The target is the addiction module antitoxin RelB from Desulfobacterales, possibly just one domain of it.

Target sequence: MAYRLIYHADVKNTDLPKIDNKNKAMIKRAIKEHLAMQPEKYGSPLRRTLKGYWKLRVGDYRVIFKISGYDIFILGIMNRKSVYSQINKRVVVQ

Starting antibody Fv, with its heavy (H:) and light (L:) chains each numbered sequentially: VH: QVHLVQSGAEVKKPGASVKVSCKASGYTFEDYYMHWVRQAPGQRLEWMGWIDLDLGTTRYSQKFQDRVTITRDTSASTAYMELSSLRSEDTAVYYCALQFLNIGMPADLIWGQGTMVTVSS VL: DIVMTQSPDSLAVSLGERATINCKSSQNLFKSVTQKNWLAWYQQKPGQPPKLLFYWGSTRASGVPDRFSGSGSGTDFTLTISSLQAEDVAVYYCHQSYSQYDTFGGGTKVEIK

Computed backbone of the complex, before any changes:
């Protein structure tokens, strides 16, 4: 059963424009084939300030997401070198 | 600006099928969910289902799931709703409505002009 | 399915007077992930498709006059027209997209007098 994908506005407006077309295509394919179908199988859970969030590794990029029922909230798509320094302003801490 | 243009009015006999098209312009087609909503004369809005325009995955109202099929053609920027085994009570205006599901920018429906489908013997 | 119950079914209000429309959902529409209520209000005039008035319960859509306000949270939501104008005669619908199965309220018809 496929999940409903819900993107943070900054994914389209900030993250994707920084990524070349080849890497965008790889990331979109991974989201479609892995996250939308089996997010817990292909994702890895995060800890500490990102507890409750998950990451999907796609080459040099990380897709940060949260699972809520049959919804996947995609918080960010960023290079592995900068993801953790930049993602915290998008996280809702409980 | 986003514009939705639906196919023209249709007259069908009971037992037939109808396929309504909804062409979208002014944006990247794959970024949205497309809903189909109908309204019988003088009655409330009735949600039929949606399609993820990127993935092609669908969700249908329980009432319609046995008779409705929603598809899309990304190269034509067009979504389709097909309703089979038509009955007189399927006479209604059928709307497509575009939704951009986004955390920072809330999802709301942008509606097509509607397509009247009349089912009569 | 999340049941959306609107009240009243119809409402007659004098020009310049306040109109109040209520919407109750069978489930809480607040998502902690977004910190938002997944509830919208639509206005529909005869022969026209619905037009968005509010999303997230209380956030005004572009071009909606200040006399309209949306309020409430959780399961109880209100659309208010502070001073009814002739062009406000319409049917008003609440709508939830909290679940993967959208539902609309039954509508509230607003008339003059």
């Amino acid at each position: 059963m496929a999940y409903r994908l819900i993107y943070h506005a900054d994914v389209k407006n900030t993250d994707l424009p920084k990524i070349d077309n080849k890497n965008k295509a790889m990331i979109k394919r991974a989201i479609k084939e892995h996250l939308a179908m089996q997010p817990e199988k292909y994702g890895s859970p995060l800890r500490r300030t990102l507890k409750g969030y998950w990451k999907l590794r796609v080459g040099d990029y990380r897709v940060i997401f949260k699972i809520s029922g049959y919804d996947i909230f995609i918080l960010g798509i960023m290079n592995r070198k900068s993801v953790y320094s930049q993602i915290n302003k998008r996280v809702v801490v409980q | 600006q986003v514009h939705l243009v639906q196919s023209g009015a249709e007259v069908k006999k009971p037992g037939a099928s109808v396929k309504v098209s909804c062409k979208a312009s002014g944006y990247t087609f794959e970024d949205y969910y497309m809903h189909w909503v109908r309204q019988a004369p003088g009655q409330r809005l009735e949600w039929m289902g949606w399609i993820d325009l990127d993935l092609g995955t669908t969700r249908y109202s329980q009432k319609f799931q046995d008779r409705v099929t929603i598809t899309r053609d990304t190269s034509a920027s067009t979504a389709y709703m097909e309703l089979s085994s038509l009955r007189s009570e399927d006479t209604a205006v059928y709307y497509c409505a575009l939704q951009f599901l986004n955390i920072g920018m809330p999802a709301d429906l942008i509606w097509g002009q509607g397509t009247m489908v009349t089912v009569s013997s | 399915d999340i049941v959306m119950t609107q009240s009243p079914d119809s409402l007659a209000v004098s020009l310049g007077e306040r109109a109040t429309i209520n919407c109750k959902s069978s489930q809480n529409l607040f998502k902690s992930v977004t910190q938002k209520n997944w509830l919208a209000w639509y206005q529909q005039k005869p022969g026209q498709p619905p037009k968005l008035l509010f999303y997230w319960g209380s956030t005004r859509a572009s071009g909606v006059p200040d006399r309209f306000s949306g309020s409430g949270s959780g399961t109880d939501f209100t659309l208010t027209i502070s001073s009814l104008q002739a062009e406000d005669v319409a049917v008003y619908y609440c709508h939830q997209s909290y679940s993967q199965y959208d539902t609309f309220g039954g509508g509230t018809k607003v008339e003059i007098k």

All structures and binding changes described here were predicted by a computer model, and none was measured.

The first variant changed H:Gly104 to Glu in CDR-H3, where the glycine only grazed the target's Ala9. Predicted binding was essentially unchanged, and the starting design remained the parent sequence. The glutamate rested against Ala9 but formed no salt bridge. There was evidently room for a side chain here, though an alanine has little to offer a carboxylate.

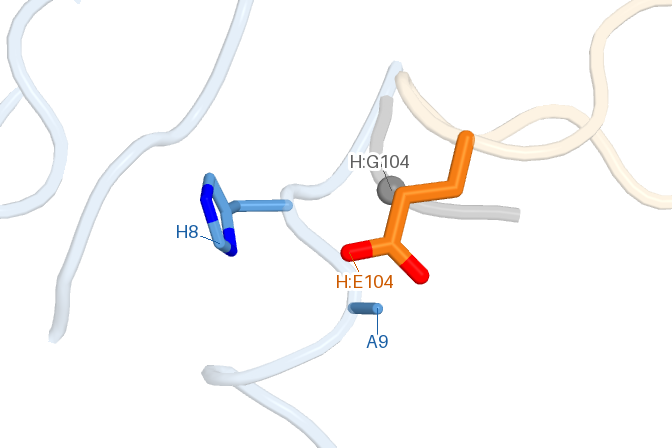
H:Gly104 to Glu beside the target's His8 and Ala9, with the old side chain in gray, the new one in orange and target residues in blue. Each close-up shows one of several predicted models, with close polar atoms joined by dashes; the discussion ignores those that don't recur across predictions.

In CDR-L1, L:Lys31 to Gln replaced a lysine that formed a salt bridge with the target's Asp71 but also lay close to its positively charged Arg4. This variant was expected to be a stronger binder and became the parent sequence. The glutamine hydrogen-bonded to Ser68 and lay against Phe73, both on target strands, while H:Asp31 added packing against the target's Lys12. A neutral amide probably suited this patch of mixed charge because it kept a polar interaction without repelling Arg4. A salt bridge can be worth giving up when it comes with a like charge nearby.

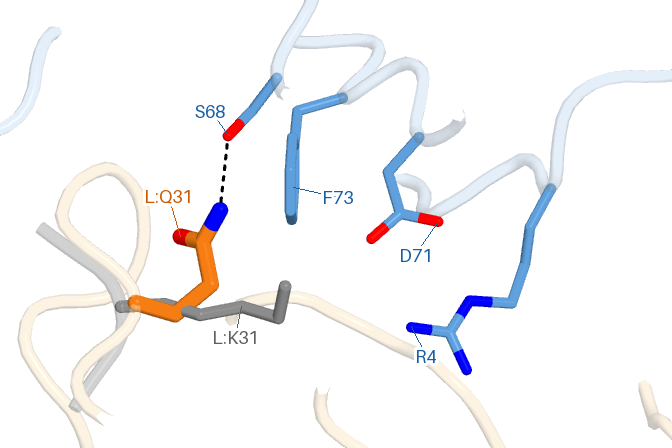
L:Lys31 to Gln, with the target's Arg4, Ser68, Asp71 and Phe73.

The next variant combined H:Ile103 to Ala in CDR-H3 with L:Val33 to Gly in CDR-L1. The isoleucine had nestled against the target's Tyr7, His8 and Phe73, with a backbone-to-backbone hydrogen bond to Tyr7, and the valine had touched its Lys66 and Phe73. The pair was predicted to impair binding and was dropped. The alanine kept the backbone bond but lost the packing, and the glycine hardly reached Phe73. Elsewhere, H:Asp31 lost the target's Lys12 and L:Gln31 lost its Ser68, and gains such as a salt bridge from H:Asp52 to its Lys32 did not compensate. Stripping nonpolar cover from around Phe73 was the likely cost, although neither substitution can be blamed individually.

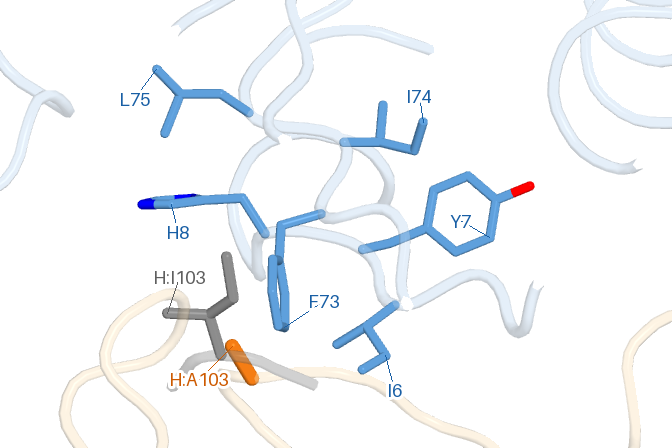
H:Ile103 to Ala, with the target's Ile6, Tyr7, His8, Phe73, Ile74 and Leu75.

L:Thr34 to Arg altered another CDR-L1 residue that sat against the target's Phe73. It ranked lower than the parent sequence, so the threonine stayed. The arginine no longer met Phe73 and only brushed the target's Gln94, although H:Asp54 and L:Trp38 picked up contacts with its Lys32 and Arg4, respectively. The compact threonine probably fitted the aromatic ring in a way that a long, charged side chain could not.

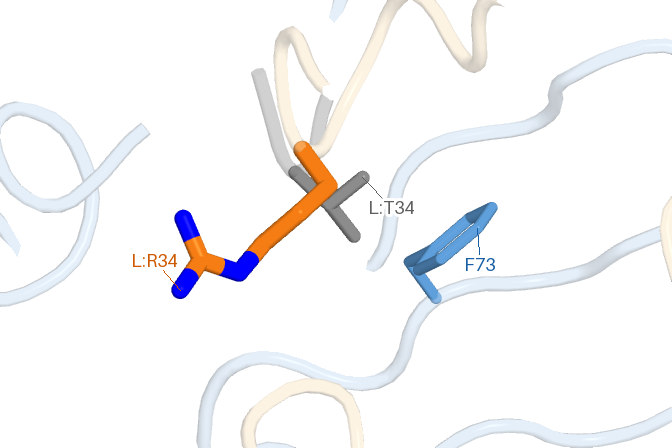
L:Thr34 to Arg, with the target's Phe73.

H:Asp31 to Trp in CDR-H1 was then paired with L:Gln100 to Met in CDR-L3. The aspartate had made a salt bridge with the target's helical Lys12, while the glutamine had touched its Arg4 and Tyr70 and hydrogen-bonded to the Tyr70 backbone. The variant ranked about level with the parent sequence and was not kept. The tryptophan settled against the target's Tyr7, Leu16 and Ile31, and the methionine retained only the packing with Tyr70. New nonpolar contact may have balanced the lost polar bonds, but a tie could also hide one helpful and one harmful substitution.

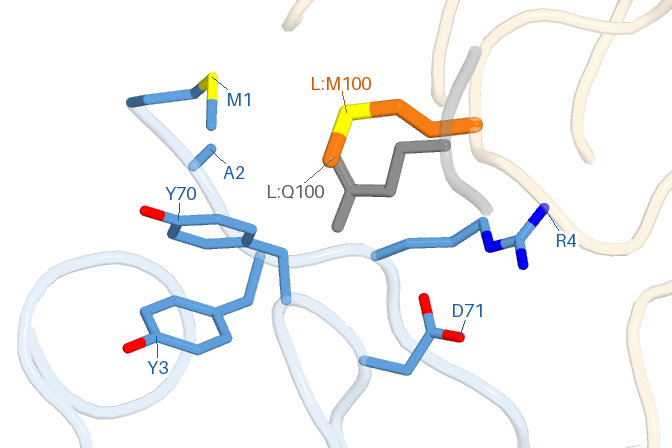
L:Gln100 to Met, with the target's Met1, Ala2, Tyr3, Arg4, Tyr70 and Asp71.

H:Tyr33 to Met, in CDR-H1, removed a ring that leaned on the target's Arg4 and a hydrogen bond to the backbone of its Leu5. The substitution was computed to be neutral, and the parent sequence stood. Methionine preserved the Arg4 contact without the hydrogen bond, and H:Asp31 lost its packing against the target's Lys12. The tyrosine's bond apparently contributed little, perhaps because water can satisfy such polar groups about as well.

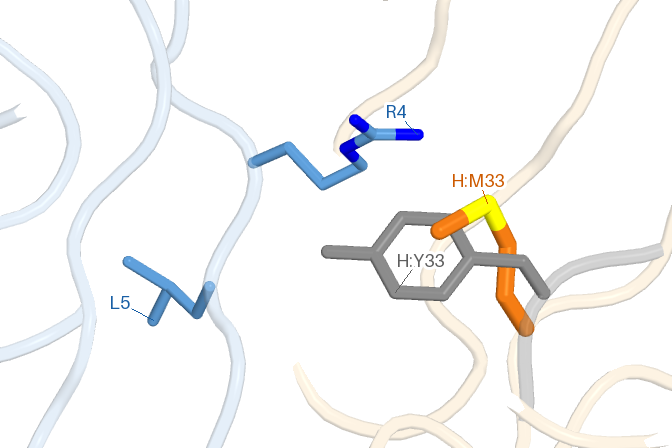
H:Tyr33 to Met, with the target's Arg4 and Leu5.

In CDR-H2, H:Leu55 to Ile reshaped a side chain lying against the target's Leu5 and Lys32. Predicted binding hardly moved, and the leucine was retained. Isoleucine reached the same residues. Either isomer could presumably cover Leu5 and the hydrocarbon stem of the lysine, so the position of the branch mattered little.

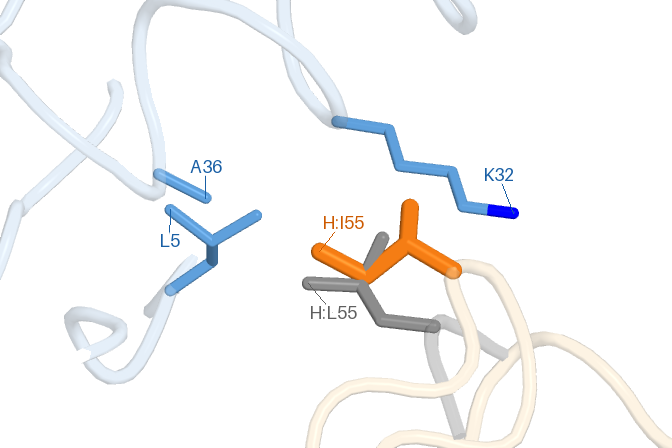
H:Leu55 to Ile, with the target's Leu5, Lys32 and Ala36.

H:Tyr33 to Thr put a much smaller residue in place of the tyrosine that contacted the target's Arg4 and the Leu5 backbone. This variant also ranked alongside the parent sequence and was set aside. The threonine made no lasting contact with the target. That suggested even the Arg4 packing was dispensable at this position, so methionine's preservation of it had probably not been the reason for the earlier tie.

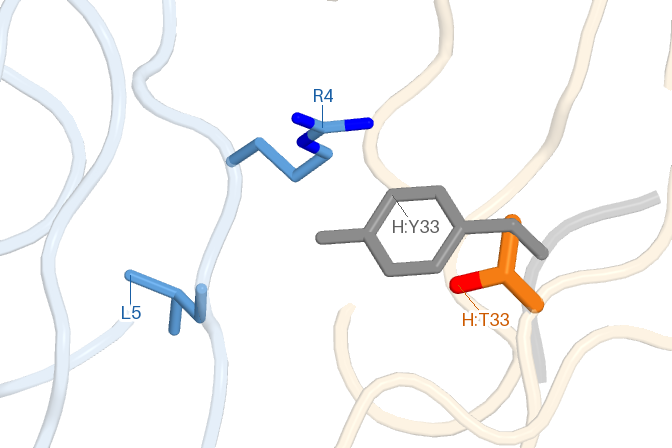
H:Tyr33 to Thr, with the target's Arg4 and Leu5.

L:Gln35 to Asn shortened a CDR-L1 residue that had no consistent contact with the target. It was predicted neither to improve nor to impair binding, and it was not carried forward. The asparagine just skimmed the target's Gln94, as might be expected of a conservative change at the rim of the interface.

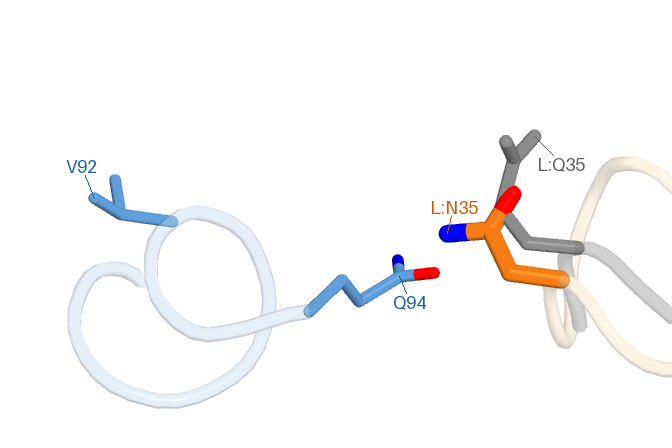
L:Gln35 to Asn, with the target's Val92 and Gln94.

Another variant joined H:Asn102 to Asp in CDR-H3 with L:Tyr98 to Met in CDR-L3. The asparagine had lightly touched the target from Ile6 to Ala9, and the tyrosine had hydrogen-bonded through its backbone to the target's Arg4. The combination was computed to be unfavorable and was discarded. The aspartate lay against Ala9, and the methionine kept the backbone bond. Farther away, H:Asp31 switched its salt bridge from the target's Lys12 to Lys28, H:Asp54 met its Lys32, and L:Gln31 lost the bond to its Ser68. An unpaired charge near Ala9 or the missing tyrosine ring might have unsettled the interface, but the local contacts did not reveal the cause.

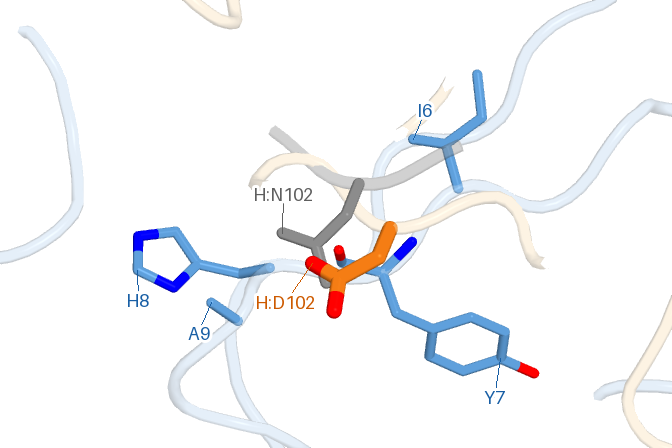
H:Asn102 to Asp, with the target's Ile6, Tyr7, His8 and Ala9.

L:Gln100 to Arg replaced the CDR-L3 glutamine that touched the target's Arg4 and Tyr70 and bonded to the Tyr70 backbone. It was predicted to improve binding and was adopted into the parent sequence. The arginine lay against the target's Met1 and Tyr70 and hydrogen-bonded to Tyr70. Its surroundings shifted too: H:Arg59 gained a bond to the Tyr70 backbone while coming near the like charge of Arg4, L:Trp38 met Arg4, and L:Tyr98 and L:Ser99 lost their backbone bonds to Arg4. Arginine's long stem and hydrogen-bonding tip probably let it span the target's N-terminus and the Tyr70 loop, which neither glutamine nor methionine had done.

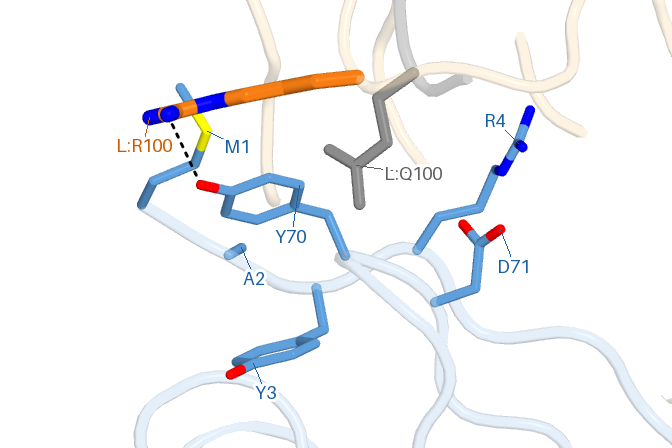
L:Gln100 to Arg, with the target's Met1, Ala2, Tyr3, Arg4, Tyr70 and Asp71.

H:Asn102 to Thr in CDR-H3 came together with L:Ser99 to Gly in CDR-L3. In the current parent sequence, the asparagine rested on the target's Ala9 and the serine was only marginally in contact with its Arg4. The variant ranked higher, and both substitutions were carried forward. The threonine only grazed the target's Ile6 and Tyr7, and the glycine had no persistent partner, so the contacts did not explain the gain. A branched threonine or a flexible glycine may have helped its loop adopt a better shape, but neither was tested alone.

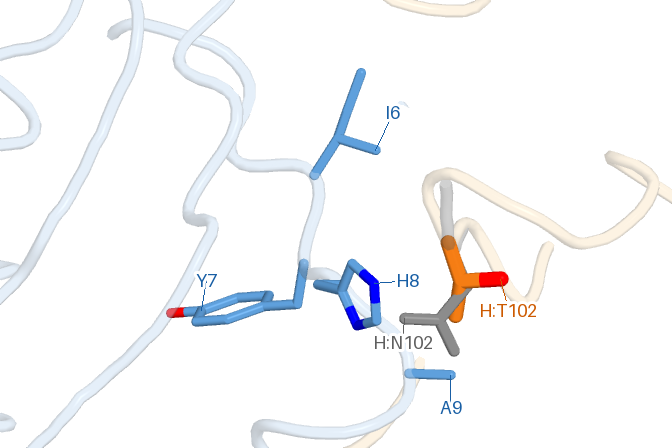
H:Asn102 to Thr, with the target's Ile6, Tyr7, His8 and Ala9.

H:Tyr33 to Gln offered a flexible amide in place of the ring that still met the target's Arg4 and bonded to the Leu5 backbone. The variant was expected to bind about as well as the parent sequence, which kept its tyrosine. The glutamine scarcely reached Arg4. In CDR-H3, H:Leu101 traded packing with the target's Ile6 for a backbone bond to its Tyr7, and H:Thr102 met its Ala9. Together with methionine and threonine, this marked H:Tyr33 as tolerant despite its well-formed contacts.

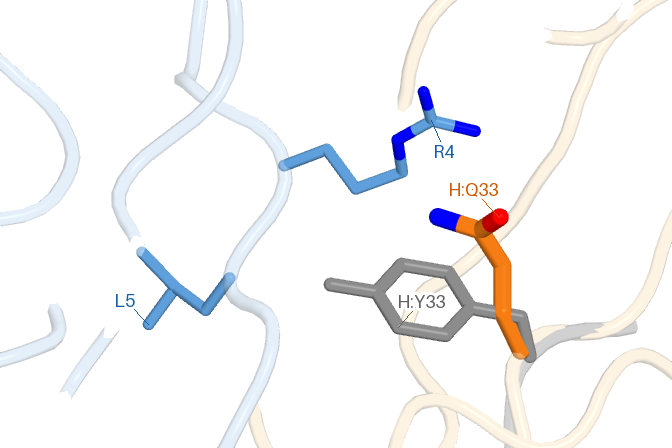
H:Tyr33 to Gln, with the target's Arg4 and Leu5.

H:Arg59 to Pro changed a CDR-H2 residue that lay against the target's Met1, hydrogen-bonded to the backbones of its Ala2 and Tyr70, and sat near its Arg4. This variant was expected to be a much weaker binder and was rejected. The proline had no stable contact with the target, and H:Ile103 also lost touch with the target's Ile6. The arginine had probably tied the N-terminus and the Tyr70 loop to the antibody, a benefit that outweighed any repulsion from Arg4. Proline also restricts the backbone and lacks an amide hydrogen, so some of the penalty may have come from distorting the antibody itself.

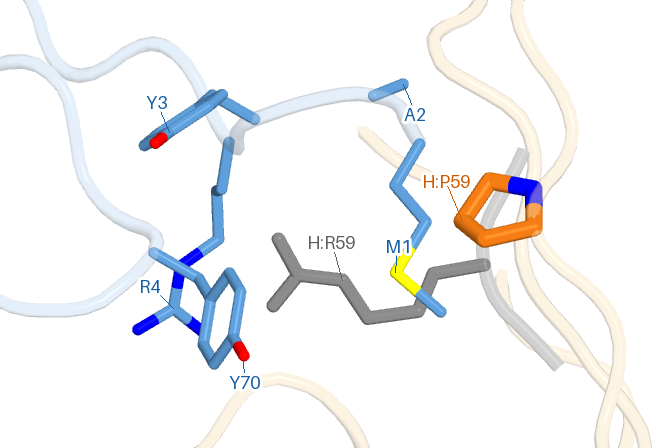
H:Arg59 to Pro, with the target's Met1, Ala2, Tyr3, Arg4 and Tyr70.

H:Pro106 to Arg altered a CDR-H3 residue that did not engage the target. The effect on predicted binding was negligible, and the parent sequence was unchanged. The arginine found no partner either, which probably explains why such a large chemical change mattered so little.

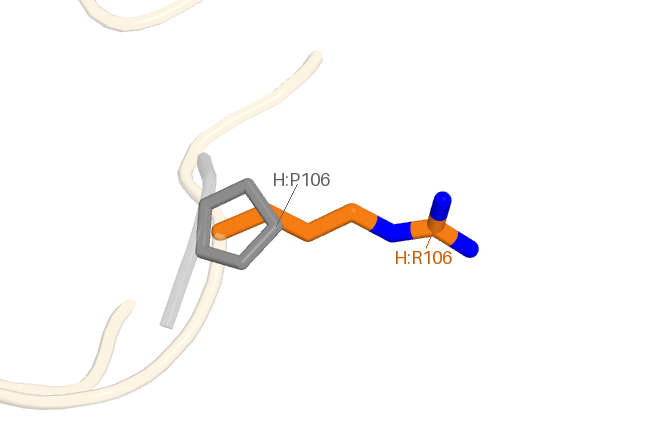
H:Pro106 to Arg, with no target residue close enough to be drawn.

The best design overall carried L:Lys31 to Gln, L:Ser99 to Gly, L:Gln100 to Arg and H:Asn102 to Thr. It ranked far higher than the starting design, and its interface was predicted with confidence.

Final sequence: VH: QVHLVQSGAEVKKPGASVKVSCKASGYTFEDYYMHWVRQAPGQRLEWMGWIDLDLGTTRYSQKFQDRVTITRDTSASTAYMELSSLRSEDTAVYYCALQFLTIGMPADLIWGQGTMVTVSS VL: DIVMTQSPDSLAVSLGERATINCKSSQNLFQSVTQKNWLAWYQQKPGQPPKLLFYWGSTRASGVPDRFSGSGSGTDFTLTISSLQAEDVAVYYCHQSYGRYDTFGGGTKVEIK

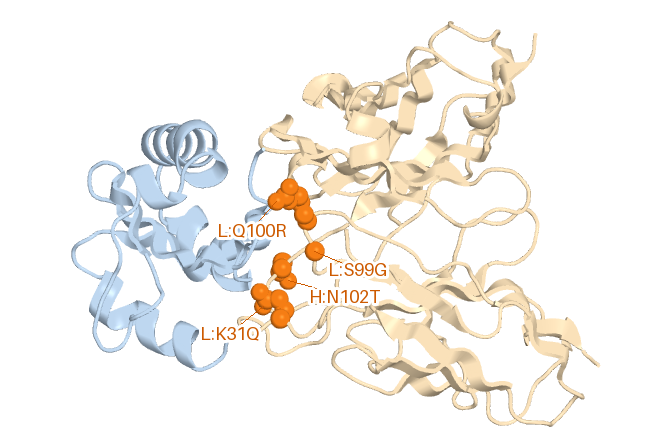
The whole final complex, with the target in pale blue, the binder in pale orange and the side chains that differ from the start as orange spheres.

For this target, the predictions favored close, uncharged cover around Phe73 and the neighboring Ile6 and Tyr7. H:Ile103, L:Val33 and L:Thr34 supplied it, supported by H:Leu101 and L:Trp38, which were never varied. At L:31, a neutral glutamine able to bond to the target's Ser68 was preferred to lysine. At the target's N-terminus and Tyr70 loop, the predictions favored long arginines at H:59 and L:100, with H:Arg59 donating hydrogen bonds to the target backbone. They also favored H:Thr102 and L:Gly99 as a pair, for reasons that remained unclear.

H:Tyr33 accepted varied side chains, H:Leu55 accepted its isomer, and the substitutions at H:104, H:106 and L:35 made no appreciable difference. The predictions argued against shrinking H:Ile103 and L:Val33 together, placing a long charged residue at L:34, combining H:Asp102 with L:Met98 and, most strongly, replacing H:Arg59 with proline.